User: The target is a chitin-binding type-4 domain-containing protein from Mandibulata.

Target sequence: MIRIILLSTLVCIVLGHGRLRDPPSRSSAWREGFNTPANYNDNELFCGGFTNQWLRNGGKCGICGDPWQNPTPRANELGGKYGKGVITRTYKKGQVISTTIELTTTHKGWYELRLCPLAAGTDKTDATQECFDKHILQQADGSSGRIKVTAQKIYKVDMKLPNDVVCEHCVIQWHYNAGNNWGKCENGGHATGCGPQETFRGCADVKIEL

Starting antibody Fv, with VH and VL each numbered sequentially: VH: QVQLQESGPGLVAPSQSLSITCTVSGFSPTSYKDNWVRQPPGKGLEWLGMIFNLGRIFYNSALKSRLSISKDNSKSQVFLKMNSLHTDDTARYYCARYDITGRHYWGQGTTLTVSS VL: DIVLTQSPASLSASVGETVTITCRASGNINNELAWYQQKQGKSPQLLVYYANMLADGVPSRFSGSGSGTQYSLKINSLQPDDFGSYYCQHRYTHVYTFGGGTKLEIK

The predicted pose of the binder on its target:
């Protein structure tokens, strides 16, 4: 009991900060000259922080990094302040695309880029986490779709789009799972990088053509 | 490698207009912004304005009424125009490209003298 | 527009010394600060971006720090090639104001 309380009060809030720069995300597109609302804190899409994500919301997070408990559409979701549906890149199916992640603070771990095509129509429903989880982009060099985070702060990685996805509107999710928290590993031990970790996200609106 | 080269008239009389061209060669990144910066003799750097590759333009507030920035993507050129020149507009004028990865490329600059 | 105030305006130092140059912003710029070096007769060169990130090829004896409205550039173990002018610039808004500059001269 005392150990549980002390462990709960000793949960370190990891202040890893980062943003999806290319494709320009809903929160960062203004930096690239798109006529979108400015977000000066676009490197803080971390689910409201570790305590909010894991202790208050059962590990859940908004698909674009907003706090889970915020009313939908959340600020960075379609219909929110930053979710204006501005297409920031147009690609061709199967294209090798250049991506840029800017980490203003690094905390080990890994990130993925995930893709979700949205349904055609006038009142588009935003992507779901289930859709993103099924469509993890792979690196163009044939290595893993999971990019290891090191001391490097700028990540320029070529990613391969699926050969069979065409969309007037797709969402690319950046999902960063930090590796700086102490936790229980699946093999039964404890180590930094195991168990619940701070999460960072970003969403970019793109088109994929034939 | 990205290279930038400024070209301008060198000497202009007061009250006339300035036009400086920045010619860019090398690769074309997906996002960048082209900046104009000047430096009067013996003085510091003054940011004048920028144009994004997508065409949005921002100016130094103090000079906005006299400045115009434009570009011609087909020629890979960016233009600075300044009206109603004064002798204190005498400076070295630079163009610089800031790309999406945070890299900066500067021209060597071109000197403008405003004198009768 | 955000105003950047650099100090000192000039500084004399010897090779091997450590110097610190400061930049104060008139409002919070959330680490969106760059430092430039300009040698006599040359174009400016980027040293630091996002307050503390070294640009490619910049020696580790340069370091940037700060947050909010207060920022510093530190140069350890000055080399002869480090003498020149130094400028801060913010990119917090779309008006990329420079500081007034600091001349670093050999003593």
């Amino acid at each position: 009991m005392i150990r549980i309380i002390l462990l709960s009060t000793l949960v370190c809030i990891v202040l890893g900060h980062g943003r999806l720069r290319d494709p320009p995300s809903r929160s960062s597109a203004w930096r690239e000259g798109f006529n979108t609302p400015a977000n000066y804190n676009d490197n803080e899409l971390f689910c409201g922080g570790f305590t909010n994500q894991w202790l208050r919301n059962g590990g859940k997070c908004g698909i674009c990094g907003d706090p889970w408990q915020n009313p939908t559409p959340r600020a960075n979701e379609l219909g929110g302040k930053y979710g204006k549906g501005v297409i920031t890149r147009t690609y061709k199916k199967g294209q090798v695309i250049s991506t840029t992640i800017e980490l203003t603070t690094t905390h080990k771990g890994w990130y993925e880029l995930r893709l979700c095509p949205l349904a055609a129509g006038t009142d588009k429903t935003d992507a779901t986490q289930e859709c993103f989880d099924k469509h993890i982009l792979q690196q163009a060099d044939g290595s893993s779709g999971r990019i290891k985070v090191t001391a490097q702060k700028i990540y320029k990685v070529d990613m391969k789009l699926p050969n069979d996805v065409v969309c007037e509107h797709c969402v690319i999710q950046w999902h960063y799972n930090a590796g700086n928290n102490w936790g229980k590993c699946e093999n039964g031990g404890h180590a930094t990088g195991c168990g619940p970790q701070e999460t960072f996200r970003g969403c970019a609106d793109v088109k994929i053509e034939l | 490698q990205v290279q930038l080269q400024e070209s301008g008239p060198g000497l202009v009389a007061p009250s006339q207009s300035l036009s400086i061209t920045c010619t860019v060669s090398g690769f074309s990144p997906t996002s960048y912004k082209d900046n104009w910066v000047r430096q009067p003799p013996g003085k510091g750097l003054e940011w004048l304005g920028m144009i994004f590759n997508l065409g949005r333009i921002f100016y130094n507030s103090a000079l906005k009424s006299r400045l115009s920035i434009s570009k011609d993507n087909s020629k890979s050129q960016v233009f600075l125009k300044m009206n109603s020149l004064h002798t204190d507009d005498t400076a070295r004028y630079y163009c610089a490209r800031y790309d999406i990865t945070g890299r900066h490329y500067w021209g060597q600059g071109t000197t403008l003298t405003v004198s009768s | 527009d955000i105003v950047l105030t650099q100090s000192p305006a000039s500084l004399s130092a010897s090779v091997g010394e450590t110097v610190t140059i400061t930049c104060r912003a008139s409002g919070n710029i959330n680490n969106e600060l760059a430092w430039y070096q300009q040698k006599q007769g040359k174009s400016p060169q980027l040293l630091v971006y996002y307050a503390n990130m070294l640009a490619d090829g910049v020696p580790s004896r340069f370091s940037g720090s700060g947050s909010g409205t207060q920022y510093s550039l530190k140069i350890n173990s000055l080399q002869p090639d480090d003498f020149g002018s130094y400028y801060c610039q913010h990119r917090y808004t779309h008006v990329y104001t420079f500081g007034g500059g600091t001349k670093l001269e050999i003593k």

Reply: All the structures and binding outcomes here are computed predictions, with no affinity measurement behind them.

User: What happens with VL asparagine 31 to serine? This CDR-L1 residue has no stable contact with the target.

Reply: Predicted binding is reduced, so the starting sequence remains the working design. The variant cannot be placed on the target with confidence, and the contacts offer no explanation. Asn31 may help shape its loop.

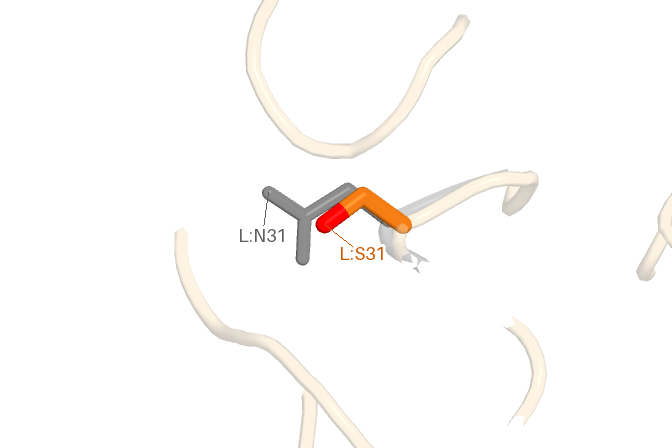
VL asparagine 31 to serine, with the old side chain in gray and the new in orange; target residues, blue in these close-ups, are too distant to appear here. Here and below, any dashes link polar atoms that lie close in one sampled model; a bond that most other predictions lack is treated as absent in the text.

User: Next door, VL Glu32 forms a salt bridge with the target's Arg31. How does glutamate 32 to aspartate fare?

Reply: Predicted affinity decreases sharply, and the substitution is dropped. No reliable binding geometry emerges. Aspartate keeps the negative charge but is one methylene shorter, so the likely problem is that it cannot reach Arg31 from the same backbone position.

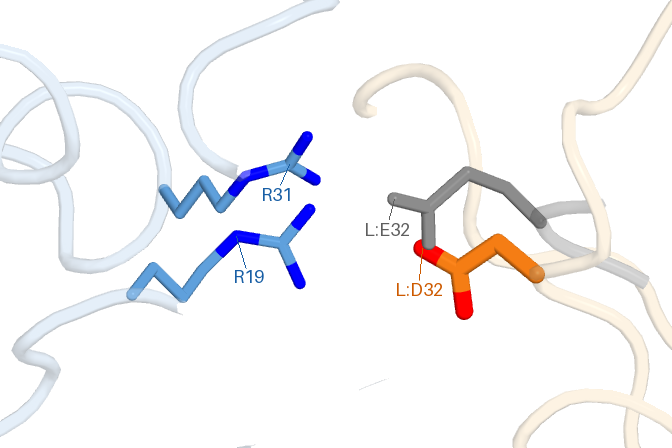
VL glutamate 32 to aspartate, with the target's Arg19 and Arg31.

User: In CDR-H3, VH Ile100 rests against the target's Asp22 and Glu32. What about isoleucine 100 to proline?

Reply: This is predicted to destabilize the complex severely, so Ile100 stays. The model is too uncertain to assign new contacts. Proline restricts the backbone and removes its amide hydrogen, which could distort the loop while also giving up isoleucine's packing surface.

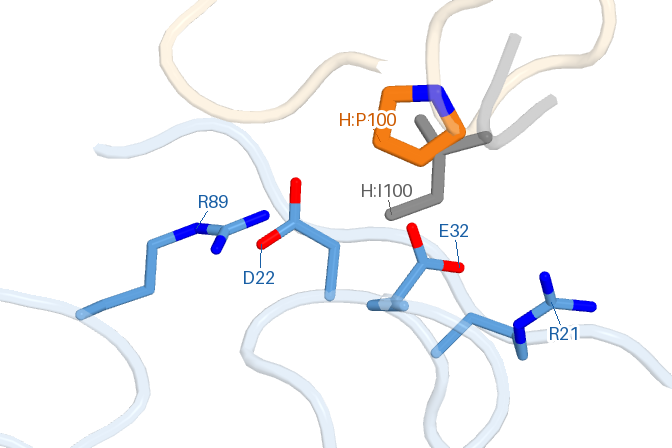
VH isoleucine 100 to proline, with the target's Arg21, Asp22, Glu32 and Arg89.

User: VH Thr101 lies against the target's Lys156. What does threonine 101 to glutamate do?

Reply: It is predicted to be very harmful and is not kept. A salt bridge with Lys156 looks plausible on paper, but no trustworthy arrangement of the complex is found. Perhaps the carboxylate loses contact with water without reaching a geometry that repays the cost.

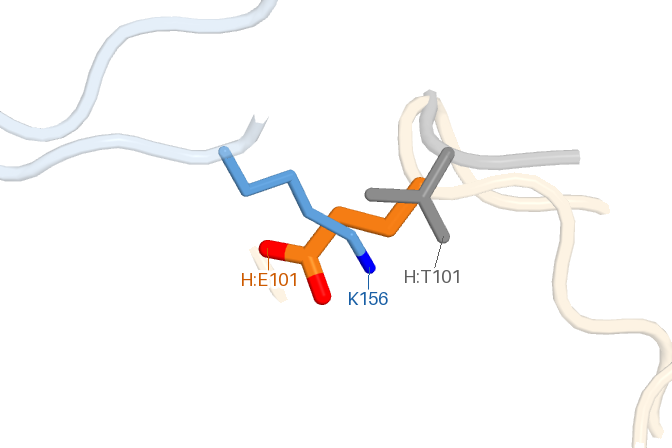
VH threonine 101 to glutamate, with the target's Lys156.

User: In CDR-H1, VH Thr30 hydrogen-bonds to the target's Arg89. How about threonine 30 to asparagine?

Reply: Predicted binding is improved, and this variant becomes the working design. Asn30 sits against Arg89 without the hydrogen bond. That exchange does not obviously explain the gain, though it suggests the original bond is dispensable.

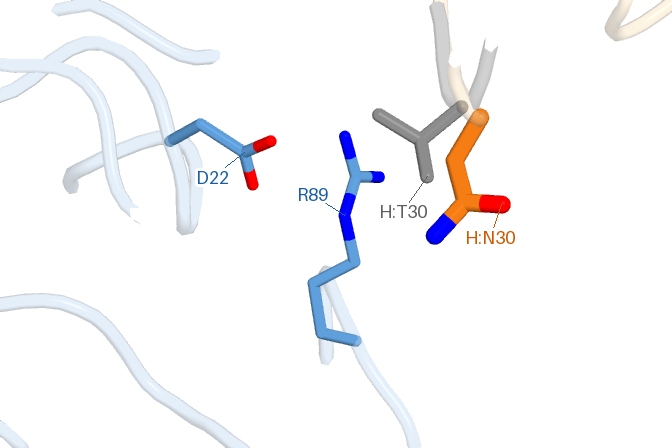
VH threonine 30 to asparagine, with the target's Asp22 and Arg89.

User: VH Leu54, in CDR-H2, touches the target's Phe34. What comes of leucine 54 to asparagine?

Reply: Predicted affinity increases, and Asn54 is carried forward. It hydrogen-bonds to the backbone of the target's Gly33. VH Arg56 gains a bond to that same backbone, and VL Asn30 now packs against the target's Tyr40. Glycine leaves its backbone accessible, so a small hydrogen-bond donor probably suits this loop better than a hydrophobic contact with Phe34.

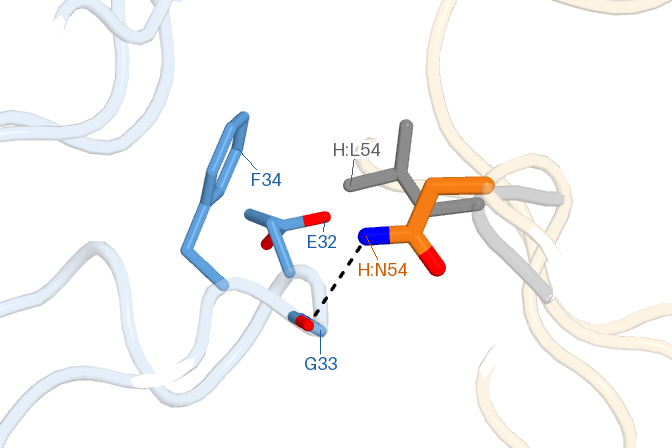
VH leucine 54 to asparagine, with the target's Glu32, Gly33 and Phe34.

User: Back at VH Thr101, which packs against the target's Lys156, what about threonine 101 to histidine?

Reply: Histidine is predicted to stabilize the complex and joins the working design. It keeps the Lys156 contact, and it both packs against and hydrogen-bonds to the target's Thr100. VL Tyr49 and Met53 also gain contacts with the target's Ile154 and Gln152, respectively. Against that, VL Asn30 and Tyr92 each lose an interaction with the target's Tyr40, and VH Lys33 comes near the similarly charged target Arg21. A flat, largely neutral ring that can hydrogen-bond seems to fit these strands better than either the small threonine or the charged glutamate.

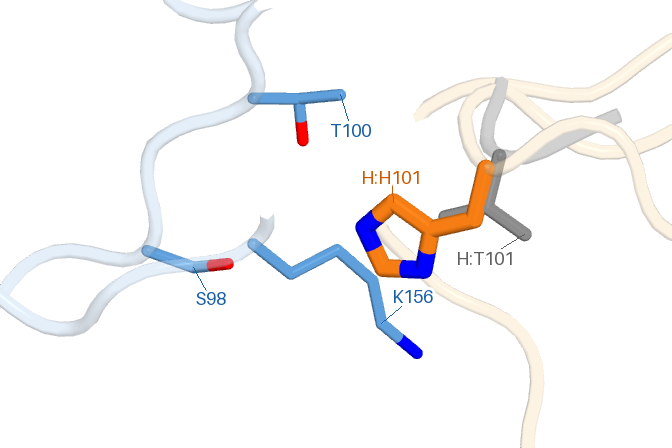
VH threonine 101 to histidine, with the target's Ser98, Thr100 and Lys156.

User: VL Tyr92, in CDR-L3, leans on the target's Tyr40. What is the effect of tyrosine 92 to phenylalanine?

Reply: Predicted binding is essentially unchanged, and the working design keeps tyrosine. Phe92 packs against Tyr40 too, which suggests that the hydroxyl contributes little.

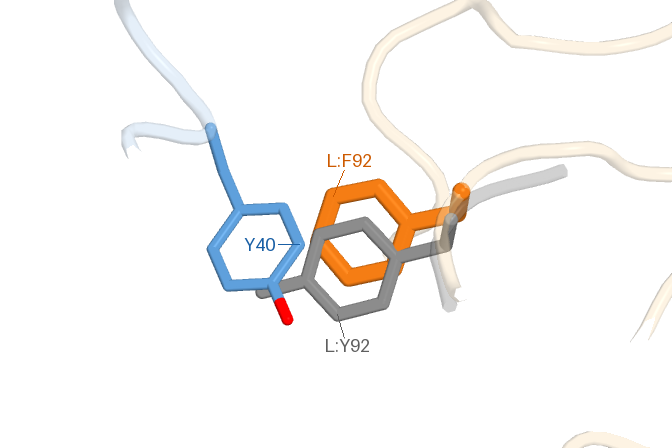
VL tyrosine 92 to phenylalanine, with the target's Tyr40.

User: VH Phe52, in CDR-H2, covers the target's Glu32 and Gly33. How does phenylalanine 52 to leucine turn out?

Reply: There is a large decrease in predicted affinity, so Phe52 is retained. The variant has no dependable docked structure. A flat ring can lie closely over the backbone around a glycine, and the smaller, branched leucine probably cannot reproduce that fit despite being hydrophobic.

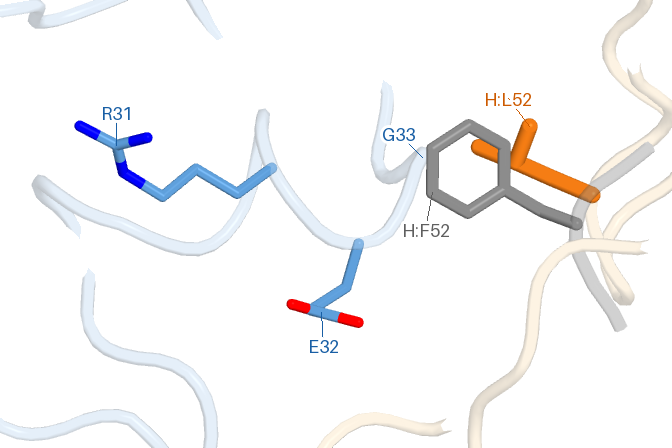
VH phenylalanine 52 to leucine, with the target's Arg31, Glu32 and Gly33.

User: Returning to VL Tyr92 and its contact with the target's Tyr40, what about tyrosine 92 to isoleucine?

Reply: The substitution is predicted to be harmless, but with no clear gain it is not adopted. Ile92 still touches Tyr40. Since tyrosine, phenylalanine and isoleucine perform about equally, this spot appears to accept nonpolar packing with or without a ring.

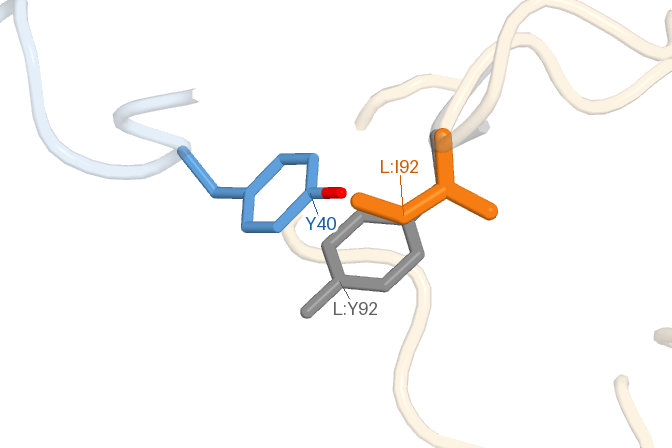
VL tyrosine 92 to isoleucine, with the target's Tyr40.

User: VH Gly102, in CDR-H3, only grazes the target's Ile154. What happens with glycine 102 to tyrosine?

Reply: Tyrosine is predicted to be helpful and enters the working design. It packs against the target's Ile154 and Glu102 and hydrogen-bonds to that glutamate. Some contacts disappear: VH Ile100 with the target's Asp22, VL Tyr49 with Ile154, and the hydrogen bond from VL Tyr50 to the target's Asn43. The ring likely fills space that glycine leaves empty, matching a mixed nonpolar and polar surface well enough to outweigh those losses.

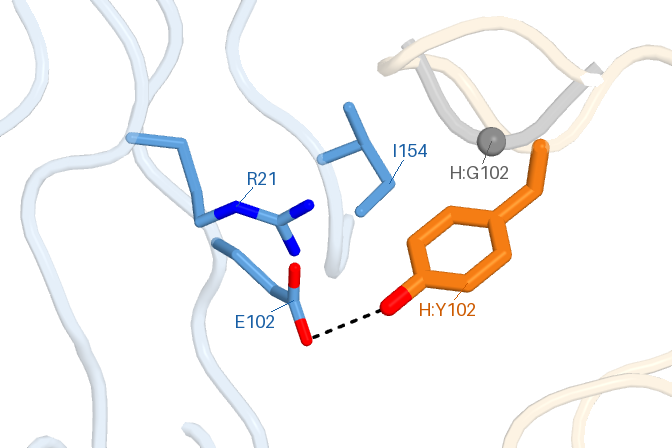
VH glycine 102 to tyrosine, with the target's Arg21, Glu102 and Ile154.

User: In the working design, VH Ser31 of CDR-H1 hydrogen-bonds to the target's Glu32. What about serine 31 to threonine?

Reply: Predicted binding is greatly reduced, and serine stays. Thr31 presses against Glu32 and hydrogen-bonds to the target's Arg89 instead, while VH Tyr102 loses its packing on the target's Ile154. The added methyl group may redirect the hydroxyl and shift the fit enough to disturb CDR-H3.

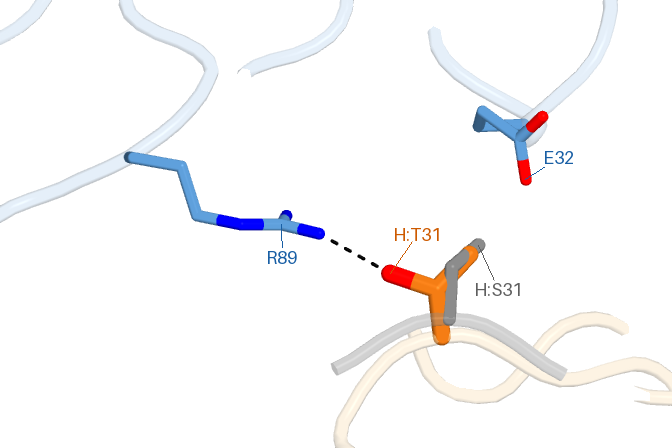
VH serine 31 to threonine, with the target's Glu32 and Arg89.

User: VL Tyr49 is a framework residue that now just brushes the target's Ile154. What does tyrosine 49 to lysine do?

Reply: It is predicted to destabilize the complex markedly and is discarded. Lys49 makes no lasting target contact, and the nearby interface rearranges. VL Tyr50 leaves the target's Thr104 and hydrogen-bonds to its Arg21 and Glu102. VH Ile100 moves from the target's Arg21 to Asp22, and VH His101 stops packing against the target's Thr100. Tyr49 may therefore matter mainly as support for the neighboring loops, which a flexible, charged chain would provide poorly.

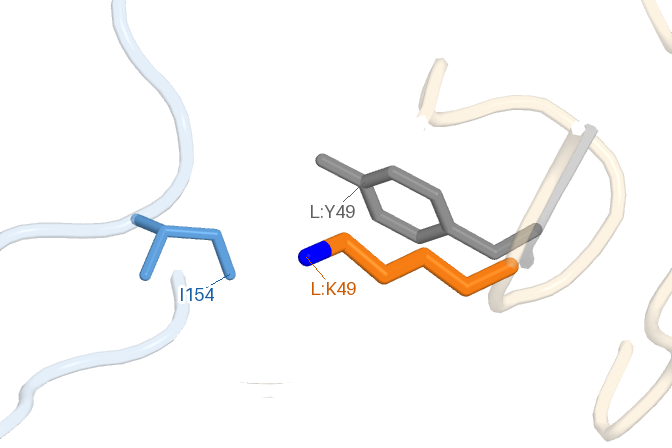
VL tyrosine 49 to lysine, with the target's Ile154.

User: Beside it, VL Tyr50 in CDR-L2 rests on the target's Thr104. How about tyrosine 50 to lysine?

Reply: Predicted affinity stays about level, so the working design is left as it is. Lys50 forms a salt bridge with the target's Glu102 but also sits near the target's positively charged Arg19. That repulsion and the lost packing plausibly cancel the new attraction.

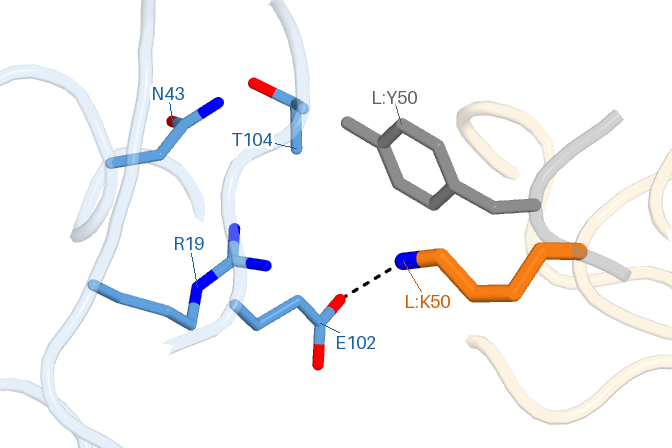
VL tyrosine 50 to lysine, with the target's Arg19, Asn43, Glu102 and Thr104.

User: VL Arg91, in CDR-L3, has no persistent contact with the target. What comes of arginine 91 to threonine?

Reply: Predicted binding is improved, and the working design takes on Thr91. Threonine makes no stable target contact either, so direct interactions do not account for the result. Removing a long, positive side chain might ease loop packing or lessen repulsion from the target's arginines, but this is conjecture.

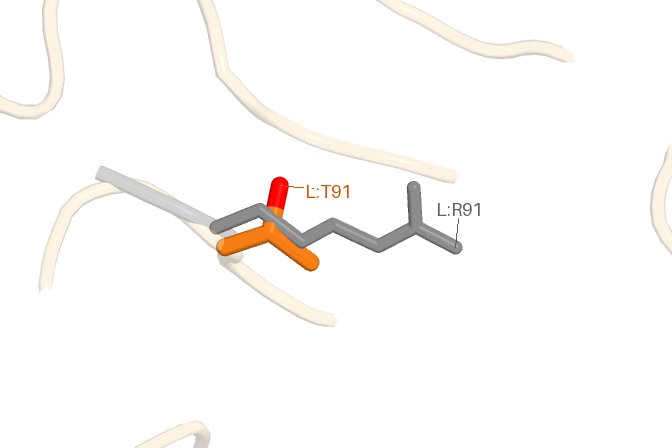
VL arginine 91 to threonine, with no target residue near enough to be drawn.

User: VH Asn54 hydrogen-bonds to the backbone of the target's Gly33. What about asparagine 54 to aspartate?

Reply: The substitution is predicted to be very harmful, so Asn54 remains. The variant's position on the target is left uncertain. Aspartate is about the same size, but it cannot normally donate a side-chain hydrogen bond, and it brings negative charge near the target's Glu32. That could explain why it fares so poorly at a position where neutral leucine is tolerated and asparagine is preferred.

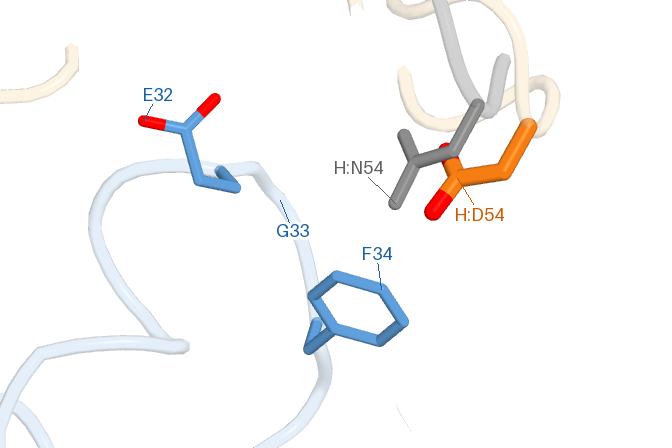
VH asparagine 54 to aspartate, with the target's Glu32, Gly33 and Phe34.

User: VL His94, in CDR-L3, packs against the target's Trp30 and hydrogen-bonds to its backbone. How does histidine 94 to aspartate fare?

Reply: Predicted affinity decreases steeply, and histidine is kept. Asp94 has no steady hold on the target. VL Tyr50 regains its hydrogen bond to the target's Asn43 and VL Met53 touches the target's Thr104, but these apparently do not compensate. A short carboxylate probably replaces neither the ring's packing nor its hydrogen bond.

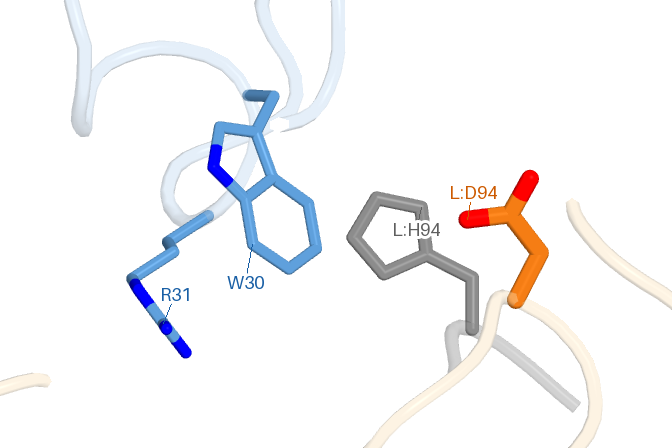
VL histidine 94 to aspartate, with the target's Trp30 and Arg31.

User: Which design is best overall?

Reply: It is the working design with VH Asn30, Asn54, His101 and Tyr102, together with VL Thr91. Its predicted binding is greatly improved over the start, and its interface is modelled with confidence.

Final sequence: VH: QVQLQESGPGLVAPSQSLSITCTVSGFSPNSYKDNWVRQPPGKGLEWLGMIFNNGRIFYNSALKSRLSISKDNSKSQVFLKMNSLHTDDTARYYCARYDIHYRHYWGQGTTLTVSS VL: DIVLTQSPASLSASVGETVTITCRASGNINNELAWYQQKQGKSPQLLVYYANMLADGVPSRFSGSGSGTQYSLKINSLQPDDFGSYYCQHTYTHVYTFGGGTKLEIK

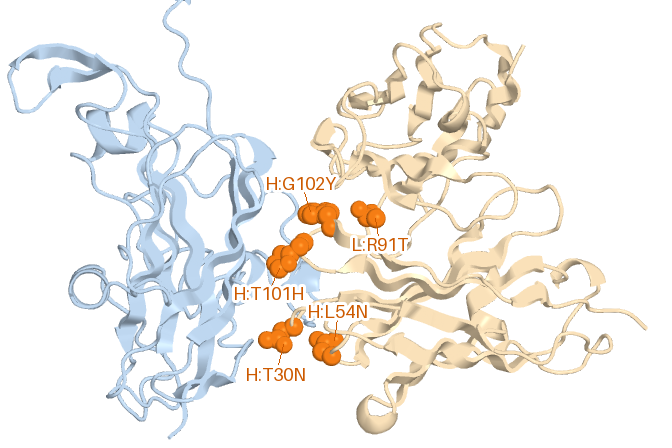
The whole final complex, with the target in pale blue, the binder in pale orange and the side chains that differ from the start as orange spheres.

User: So what does this target want from a binder?

Reply: The predictions favor a close fit on two surfaces. The first is the helix and loop from the target's Trp30 to Asn35. It is best served by a hydrogen-bonding ring at VL 94 for Trp30, a full-length glutamate at VL 32 for Arg31, and a small serine at VH 31 for Glu32. Around the target's Gly33, the preference is for an aromatic ring at VH 52 and a neutral hydrogen-bond donor at VH 54, with VH Arg56 contacting the same loop.

The second is the strand surface facing CDR-H3. Here the predictions favor isoleucine at VH 100 against the target's Arg21, histidine at VH 101 against its Thr100 and Lys156, and tyrosine at VH 102, which covers Ile154 and hydrogen-bonds to Arg21 and Glu102 in the final model.

Among residues with little or no direct contact in that model, they favor VH Asn30 and VL Asn31, Tyr49 and Thr91. There is more freedom at VL 92, which accepts tyrosine, phenylalanine or isoleucine, and at VL 50, which accepts tyrosine or lysine.

They argue against the acidic substitutions tried at VH 54, VH 101 and VL 94, against proline at VH 100, and against lysine at VL 49. They also discourage seemingly conservative changes at VH 31, VH 52 and VL 32, where size and shape appear to matter as much as chemical class.